# Shaping a nanobody against Gp74

One leucine, on a strand of Gp74 from Klumppvirus, drew side chains from every binding loop of our starting nanobody, and from its framework too. Around it lay methionine-rich helical surface and a cysteine-bearing loop.

The target: MMTYKEYEIMQINMLANLPYTRIRHINKSHSENKSHLCVNCGAELTKFYYSTASYKVNIPFKIVYTDTFLYLAVCSDTKGCYQRYCERIDNNVNG

The starting nanobody: QVQLVESGGGLVQAGGSLRLSCAASGSISSLGIMGWYRQAPGKERELVAAIGLFYPVEYYADSVKGRFTISRDNAKNTVYLQMNSLKPEDTAVYYCAAWFFFNGRFYWGQGTQVTVSS

Co-folded model of the target and the binder:
């Protein structure tokens, strides 16, 4: 299992070295009307609300627009992202 | 160094199925994304499908949704592309690709030909 410092370095390297044209930073005040999952921890970054029939930002994230037409969403909060990564590993070990 | 080896290509009739495999070997990491791109003669290389290496978030091009399924073997560094309901328009060289996030490096396979006859 990766340490928090290793996880943080991984995310820095991902963003520094992937060939991309643009990064958008999405916070809770932004409007984003489709489903997004974090590529690293799998978090539901936007959530559909039946009361408004719309998606809202649940967790702040970045969208990385790669040169290869793959648009990746990743949590902005590395600590929260790492906690969900650790929970997934613990669930696999502890059952 | 990382090597990606594709297999499973070939000639198939329209409506048929093929399963592509891509095995990664070498200095690989547990976080990243692997997937498939394709290129037909005279066209630009396009994304087909990709999957996360730890959490298996799946990505598909609109042209293949519902027909192609990407998956991975948790115990192996191997991804699969199940290609159903093949059309002549799917004819292309299919390239495996991987991004390993720890070093941020991007790797391509040498490609496997898929030919769909009418």

Every structure and every effect on binding here was computed, not measured. Numbering runs sequentially along each chain, with no antibody scheme. Changes were always to the nanobody, and the baseline was the best design so far.

## Trial 1

We began with Tyr59 to Ser in CDR2 and Trp99 to Tyr in CDR3. Both old rings touched the target's Leu70, the tyrosine also reaching Leu72 and the tryptophan Leu18.

The predicted interaction was weakened. Tyr99 hydrogen-bonded to the target backbone at Met14 and Leu18, but Ser59 only grazed the strand, and framework Tyr37 lost a hydrogen bond. New polar contacts apparently could not repay those losses.

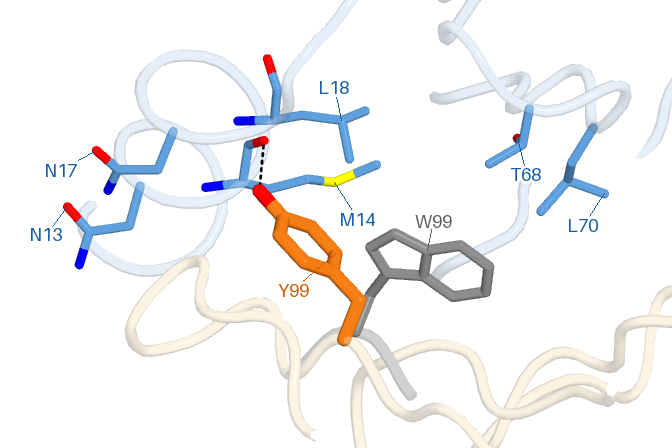
Trp99 to Tyr near target Met14, Leu18 and Leu70, with the old side chain gray, the new orange and target residues blue. Each close-up shows one of several predicted models, with close polar atoms joined by dashes; the description keeps to bonds found in a majority of the models.

## Trial 2

In CDR2 came Phe54 to Leu and Val57 to Ala. The phenylalanine lay against the target's Tyr85, Arg88 and Ile89, the valine against its Leu37.

The modelled grip was looser than before. Leu54 shifted toward target Met2, Tyr7 and Asn40, leaving Ile89, while Ala57 held no lasting contact. Both smaller side chains probably surrendered useful hydrophobic surface.

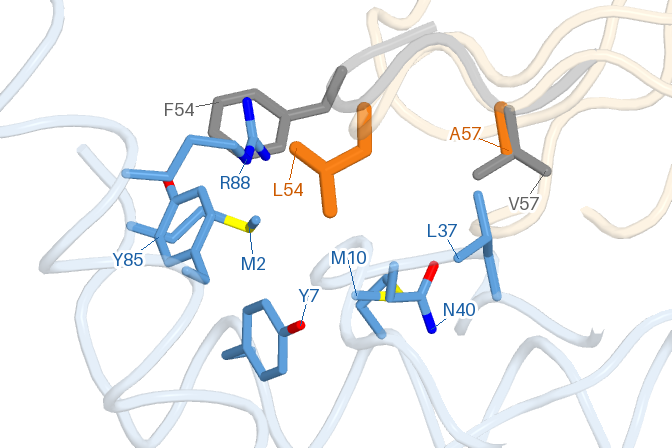
Phe54 to Leu and Val57 to Ala, with target Leu37, Tyr85 and Arg88.

## Trial 3

This trial combined Ser30 to Ile, Tyr55 to Ser and Asn103 to Ser. Tyr55, in CDR2, covered the target's Cys41, Gly42 and Arg88; the other two merely brushed its Met2 and Asn17.

Together they sharply lowered predicted affinity, and no reliable complex emerged. Serine may have offered that loop too little nonpolar surface.

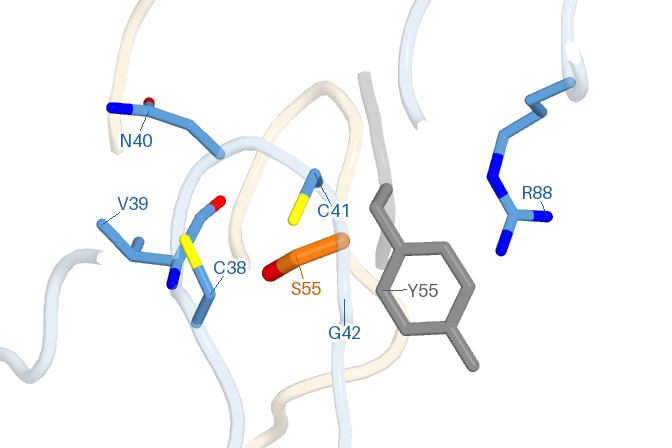
Tyr55 to Ser overlaid on the earlier pose, near target Cys41, Gly42 and Arg88.

## Trial 4

Next came Leu31 to Phe, Tyr55 to Leu and Phe102 to Gly. CDR1's Leu31 touched target Met2, Tyr7 and Met10. CDR3's Phe102 shared Met10 and made a backbone hydrogen bond with target Asn13.

The computed interaction was greatly weakened, leaving the placement uncertain. Glycine removes a ring and loosens a loop, one possible cause.

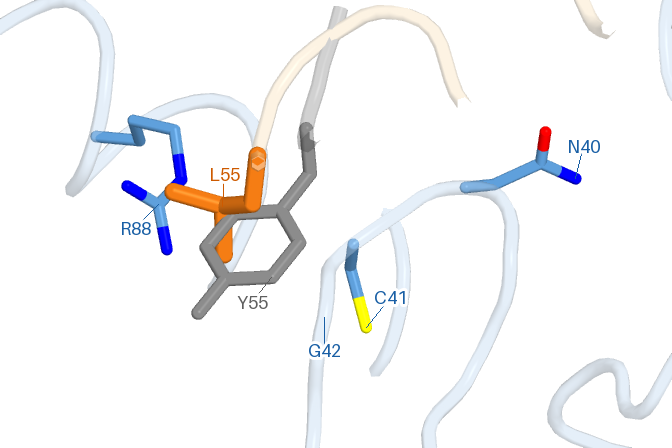
Tyr55 to Leu overlaid on the earlier pose, beside target Cys41, Gly42 and Arg88.

## Trial 5

Here we had Ile33 to Gly, Phe54 to Leu and Tyr55 to Ser. These residues spanned the target from Leu70, under CDR1's Ile33, to Arg88, under both rings.

The predicted grip was far looser, with no dependable docking. Shrinking all three probably stripped away too much hydrophobic contact.

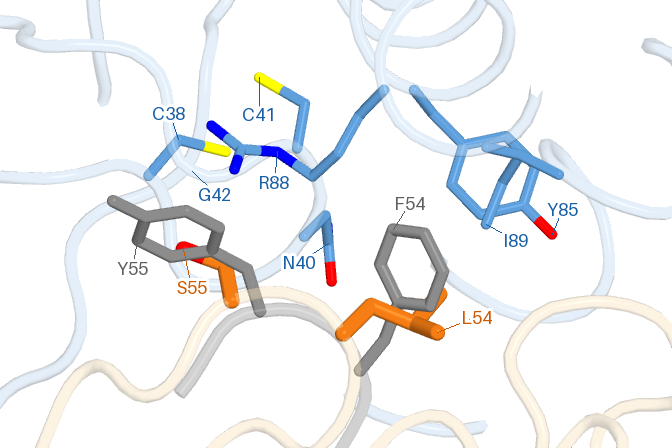
Tyr55 to Ser and Phe54 to Leu, with target Cys41, Tyr85 and Arg88.

## Trial 6

The changes were Leu31 to Ile, Phe54 to Glu and Phe101 to Tyr. CDR3's Phe101 bridged the target's helical Met10 and Met14 and its loop residues Val39 and Asn40.

Expected affinity fell steeply, and the nanobody found no convincing position. A charge or a hydroxyl could be costly to bury where plain rings had been.

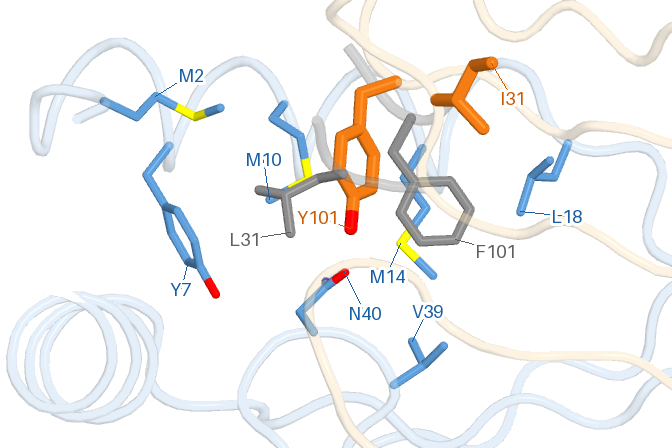
Phe101 to Tyr and Leu31 to Ile overlaid on the earlier pose, near target Met10, Met14 and Val39.

## Trial 7

Phe54 to Leu and Val57 to Ala returned, joined by Phe101 to Arg at the ring beside the target's methionines.

The modelled interaction was severely weakened, and no trustworthy arrangement remained. Trial 2 had kept one, so the arginine accounted for the further damage, presumably by bringing charge into a greasy hollow.

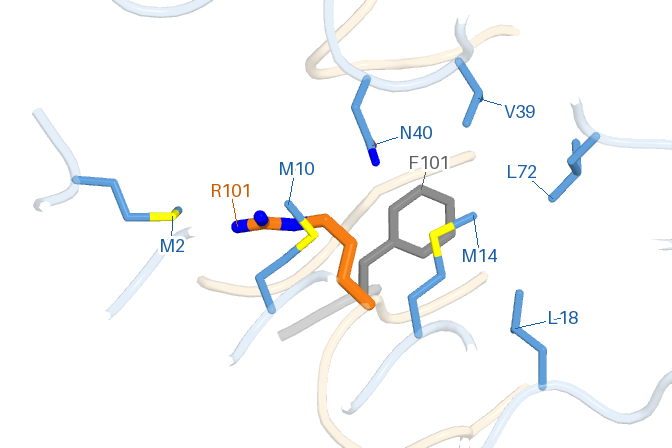
Phe101 to Arg overlaid on the earlier pose, among target Met10, Met14 and Val39.

## Trial 8

Phe101 to Met and Phe102 to Leu replaced neighbouring CDR3 rings, both resting on target Met10.

The computed grip was much looser, and the binding mode unresolved. Both replacements were hydrophobic, suggesting that shape mattered too.

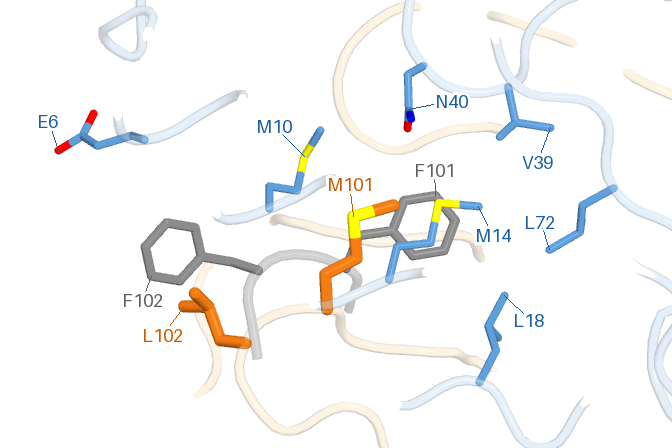
Phe101 to Met and Phe102 to Leu, with target Met10, Met14 and Val39.

## Trial 9

This trial brought Leu31 to Val, Ile33 to Pro and Gly104 to Tyr. The CDR1 pair touched target Met10 and Leu70 respectively; CDR3's glycine skimmed Asn13, Asn17 and Leu18.

Predicted affinity dropped far below baseline, without a credible complex. Proline might have distorted CDR1, or tyrosine crowded the helix.

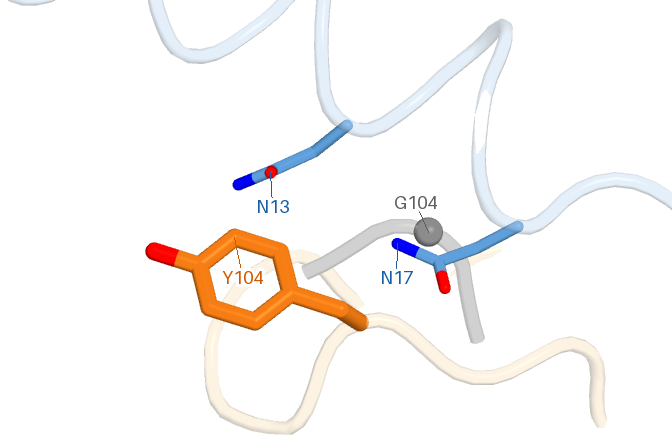
Gly104 to Tyr overlaid on the earlier pose, beside target Asn13 and Asn17.

## Trial 10

Leu31 to Phe was paired with Tyr55 to Val. The leucine sat against target Met2, Tyr7 and Met10, the tyrosine against Cys41, Gly42 and Arg88.

The predicted interaction was strengthened, and both changes entered the baseline. Phe31 kept the leucine's partners and added target Asn40 and Tyr85, while Val55 retained the tyrosine's. The ring probably filled spare room, and compact valine seemed sufficient against the loop.

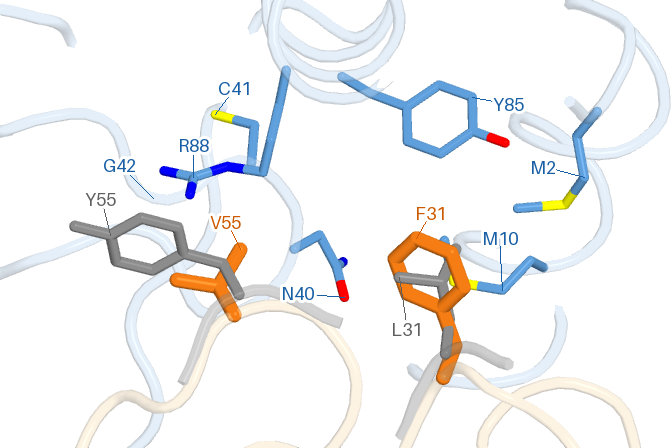
Tyr55 to Val and Leu31 to Phe, with target Met10, Asn40, Cys41 and Tyr85.

## Trial 11

CDR3 received Phe102 to Ile, Gly104 to Ser and Phe106 to Tyr. Phe102 now touched target Met2 and Met10, Gly104 grazed Asn17, and Phe106 had no regular partner.

The modelled grip was far looser, with no settled orientation. Losing either the ring or glycine's flexibility may have upset the loop.

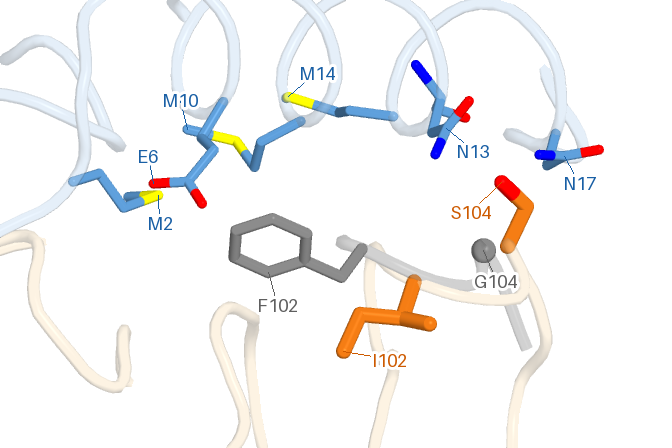
Phe102 to Ile and Gly104 to Ser overlaid on the earlier pose, near target Met10, Asn13 and Asn17.

## Trial 12

Next were Ile33 to Leu, Ala50 to Phe and Phe106 to Trp. Ile33 now met target Leu72, CDR2's Ala50 met Leu70, and Phe106 remained unengaged.

These greatly lowered expected affinity, and docking became unreliable. A ring in alanine's small space could have collided with the strand.

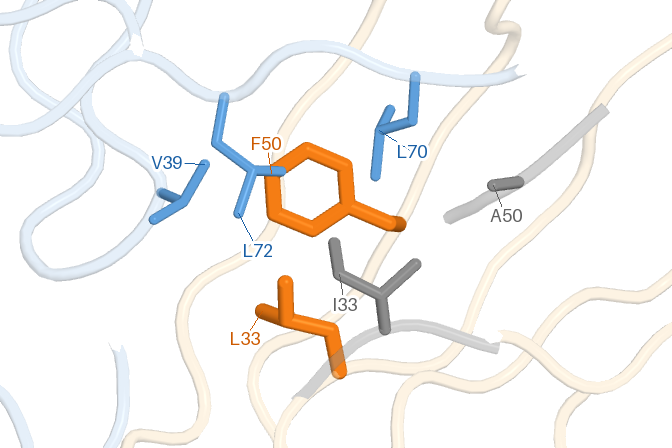
Ile33 to Leu and Ala50 to Phe, facing target Val39, Leu70 and Leu72.

## Trial 13

Tyr59 to Phe accompanied Phe101 to Asp. The former residue lay on target Leu70 and Leu72, the latter between Met14 and Val39.

The computed interaction was much weakened, with no believable placement. Burying a carboxylate seemed a likelier cause than removing a hydroxyl.

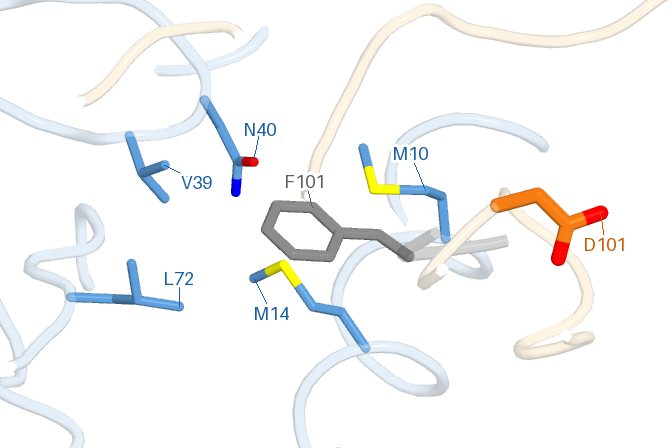
Phe101 to Asp among target Met10, Met14 and Val39.

## Trial 14

We then had Phe31 to His, Trp99 to Leu and Phe102 to Tyr. Phe31 lay among target Met10, Asn40 and Tyr85, Trp99 touched Leu18 and Leu72, and Phe102 rested on Met2 and Met10.

The predicted grip was tighter than before, and all three were carried forward. His31 left Tyr7 but hydrogen-bonded to the target's Asn40 backbone. Leu99 kept Leu18, and Tyr102 kept only the backbone bond with Asn13. The nanobody's Asn103 gained a backbone bond with target Asn17. Better polar pairing may have outweighed the lost packing, though no change was isolated.

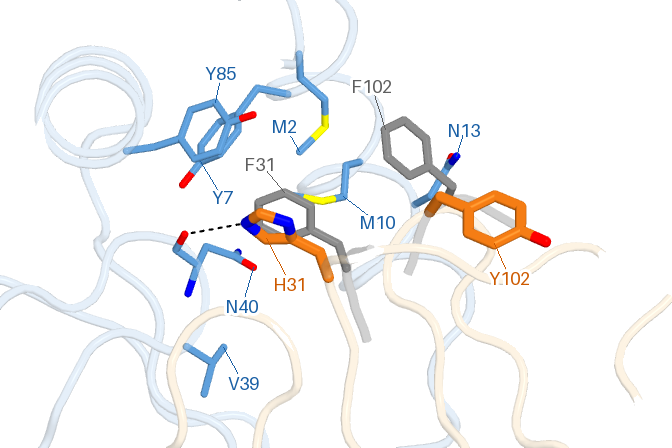
Phe31 to His and Phe102 to Tyr, with target Met10, Asn13 and Asn40.

## Trial 15

This trial combined Ala50 to Val, Tyr59 to Leu and Asn103 to His. The first two residues bordered target Leu70, and Asn103 bonded with Asn17.

Modelled affinity fell steeply. The nanobody shifted, His103 lost the Asn17 bond, and framework Tyr37 came away from target Thr68. Val50 and Leu59 stayed by Leu70, so the cost seemed to lie in the disturbed anchors.

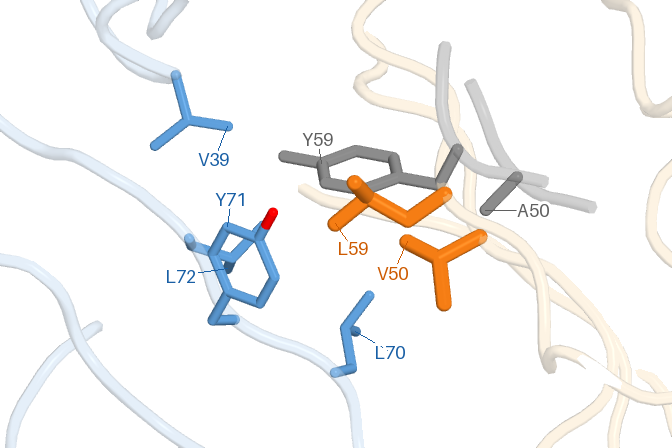
Tyr59 to Leu and Ala50 to Val, near target Leu70 and Leu72.

## Trial 16

Val55 to Leu came with Phe101 to Ile. Both old residues touched target Val39, the valine also covering Cys41 and Gly42.

The predicted interaction was greatly weakened, and no clear pose survived. Isoleucine probably could not mimic the flat ring, and leucine may have fitted the loop poorly.

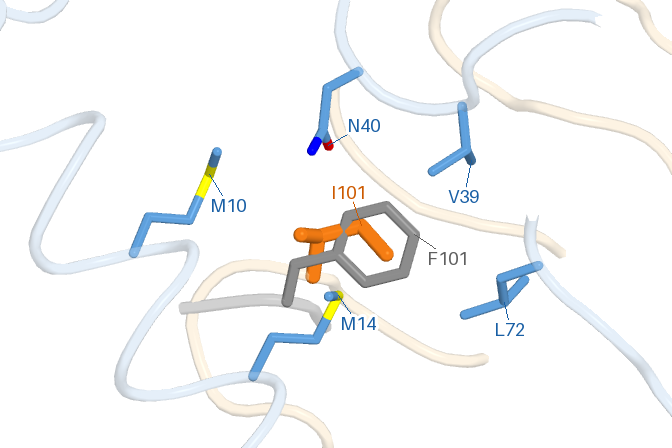
Phe101 to Ile, with target Met10, Met14 and Val39.

## Trial 17

Here came Ile33 to Val, Phe54 to Leu and Phe101 to Ile, at residues touching target Leu72, the Tyr85 helix and the Met14 hollow respectively.

The computed grip was far looser. Ile101 kept only target Met14, Leu54 left Arg88 and Ile89, and Val33 moved to Leu70. His31 also lost its Asn40 bond, suggesting that the smaller side chains let the interface slip.

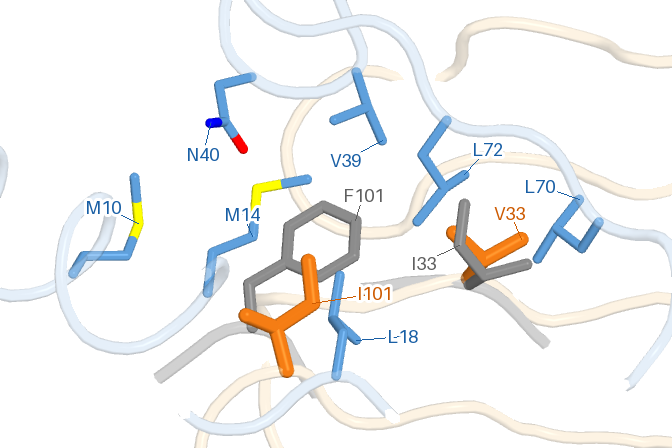
Phe101 to Ile and Ile33 to Val, with target Met14, Val39 and Leu70.

## Trial 18

The changes were His31 to Leu, Val55 to Leu and Gly104 to Leu. His31 bonded to target Asn40, Val55 touched Val39, Cys41 and Gly42, and Gly104 skimmed Asn13 and Asn17.

Predicted affinity dropped far below baseline. Leu31 lost Asn40, and Leu55 traded Val39 for Arg88. Leu104 pressed against the helix, while the backbone bonds with target Asn13 and Asn17 vanished. Added bulk may have displaced CDR3.

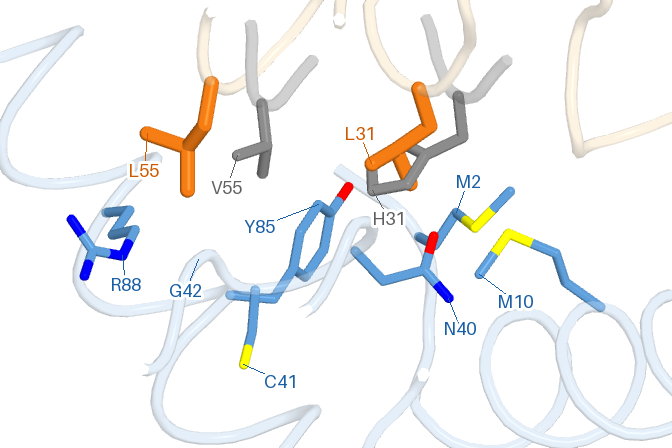
His31 to Leu and Val55 to Leu, near target Asn40, Cys41 and Arg88.

## What this target wants

The best design came from trial 14, carrying His31, Val55, Leu99 and Tyr102. Its interface was confidently modelled, and its predicted binding far surpassed the start.

Its sequence: QVQLVESGGGLVQAGGSLRLSCAASGSISSHGIMGWYRQAPGKERELVAAIGLFVPVEYYADSVKGRFTISRDNAKNTVYLQMNSLKPEDTAVYYCAALFFYNGRFYWGQGTQVTVSS

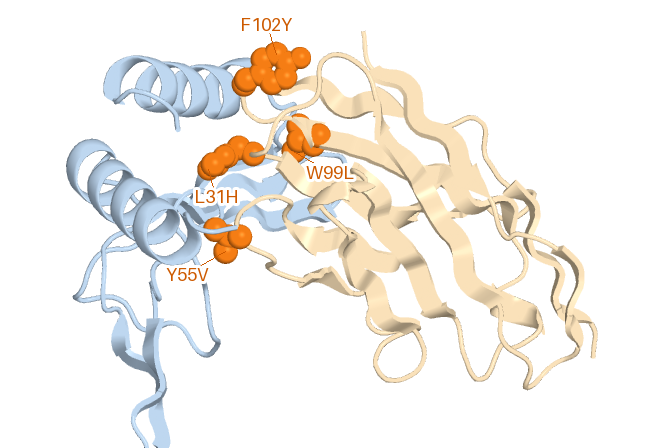
The final complex, target pale blue and nanobody pale orange, with changed side chains as orange spheres.

The predictions favored Phe101 between the target's Met10, Met14 and Val39, and Phe54 against its Tyr85, Arg88 and Ile89. Every variant replacing either fared worse, although always alongside other changes. They also favored compact Val55 on the cysteine-bearing loop, Leu99 against target Leu18, and hydrophobic cover of Leu70 and Leu72 by the nanobody's Ile33, Leu47, Tyr59 and Phe106.

The favored polar anchors were His31 to target Asn40, Tyr37 to Thr68, and the backbone bonds from Tyr102 and Asn103 to Asn13 and Asn17. The predictions argued against charge at nanobody position 101 and, less directly, against enlarging Ala50 or Gly104, putting serine or leucine at 55, or giving up the ring at 102.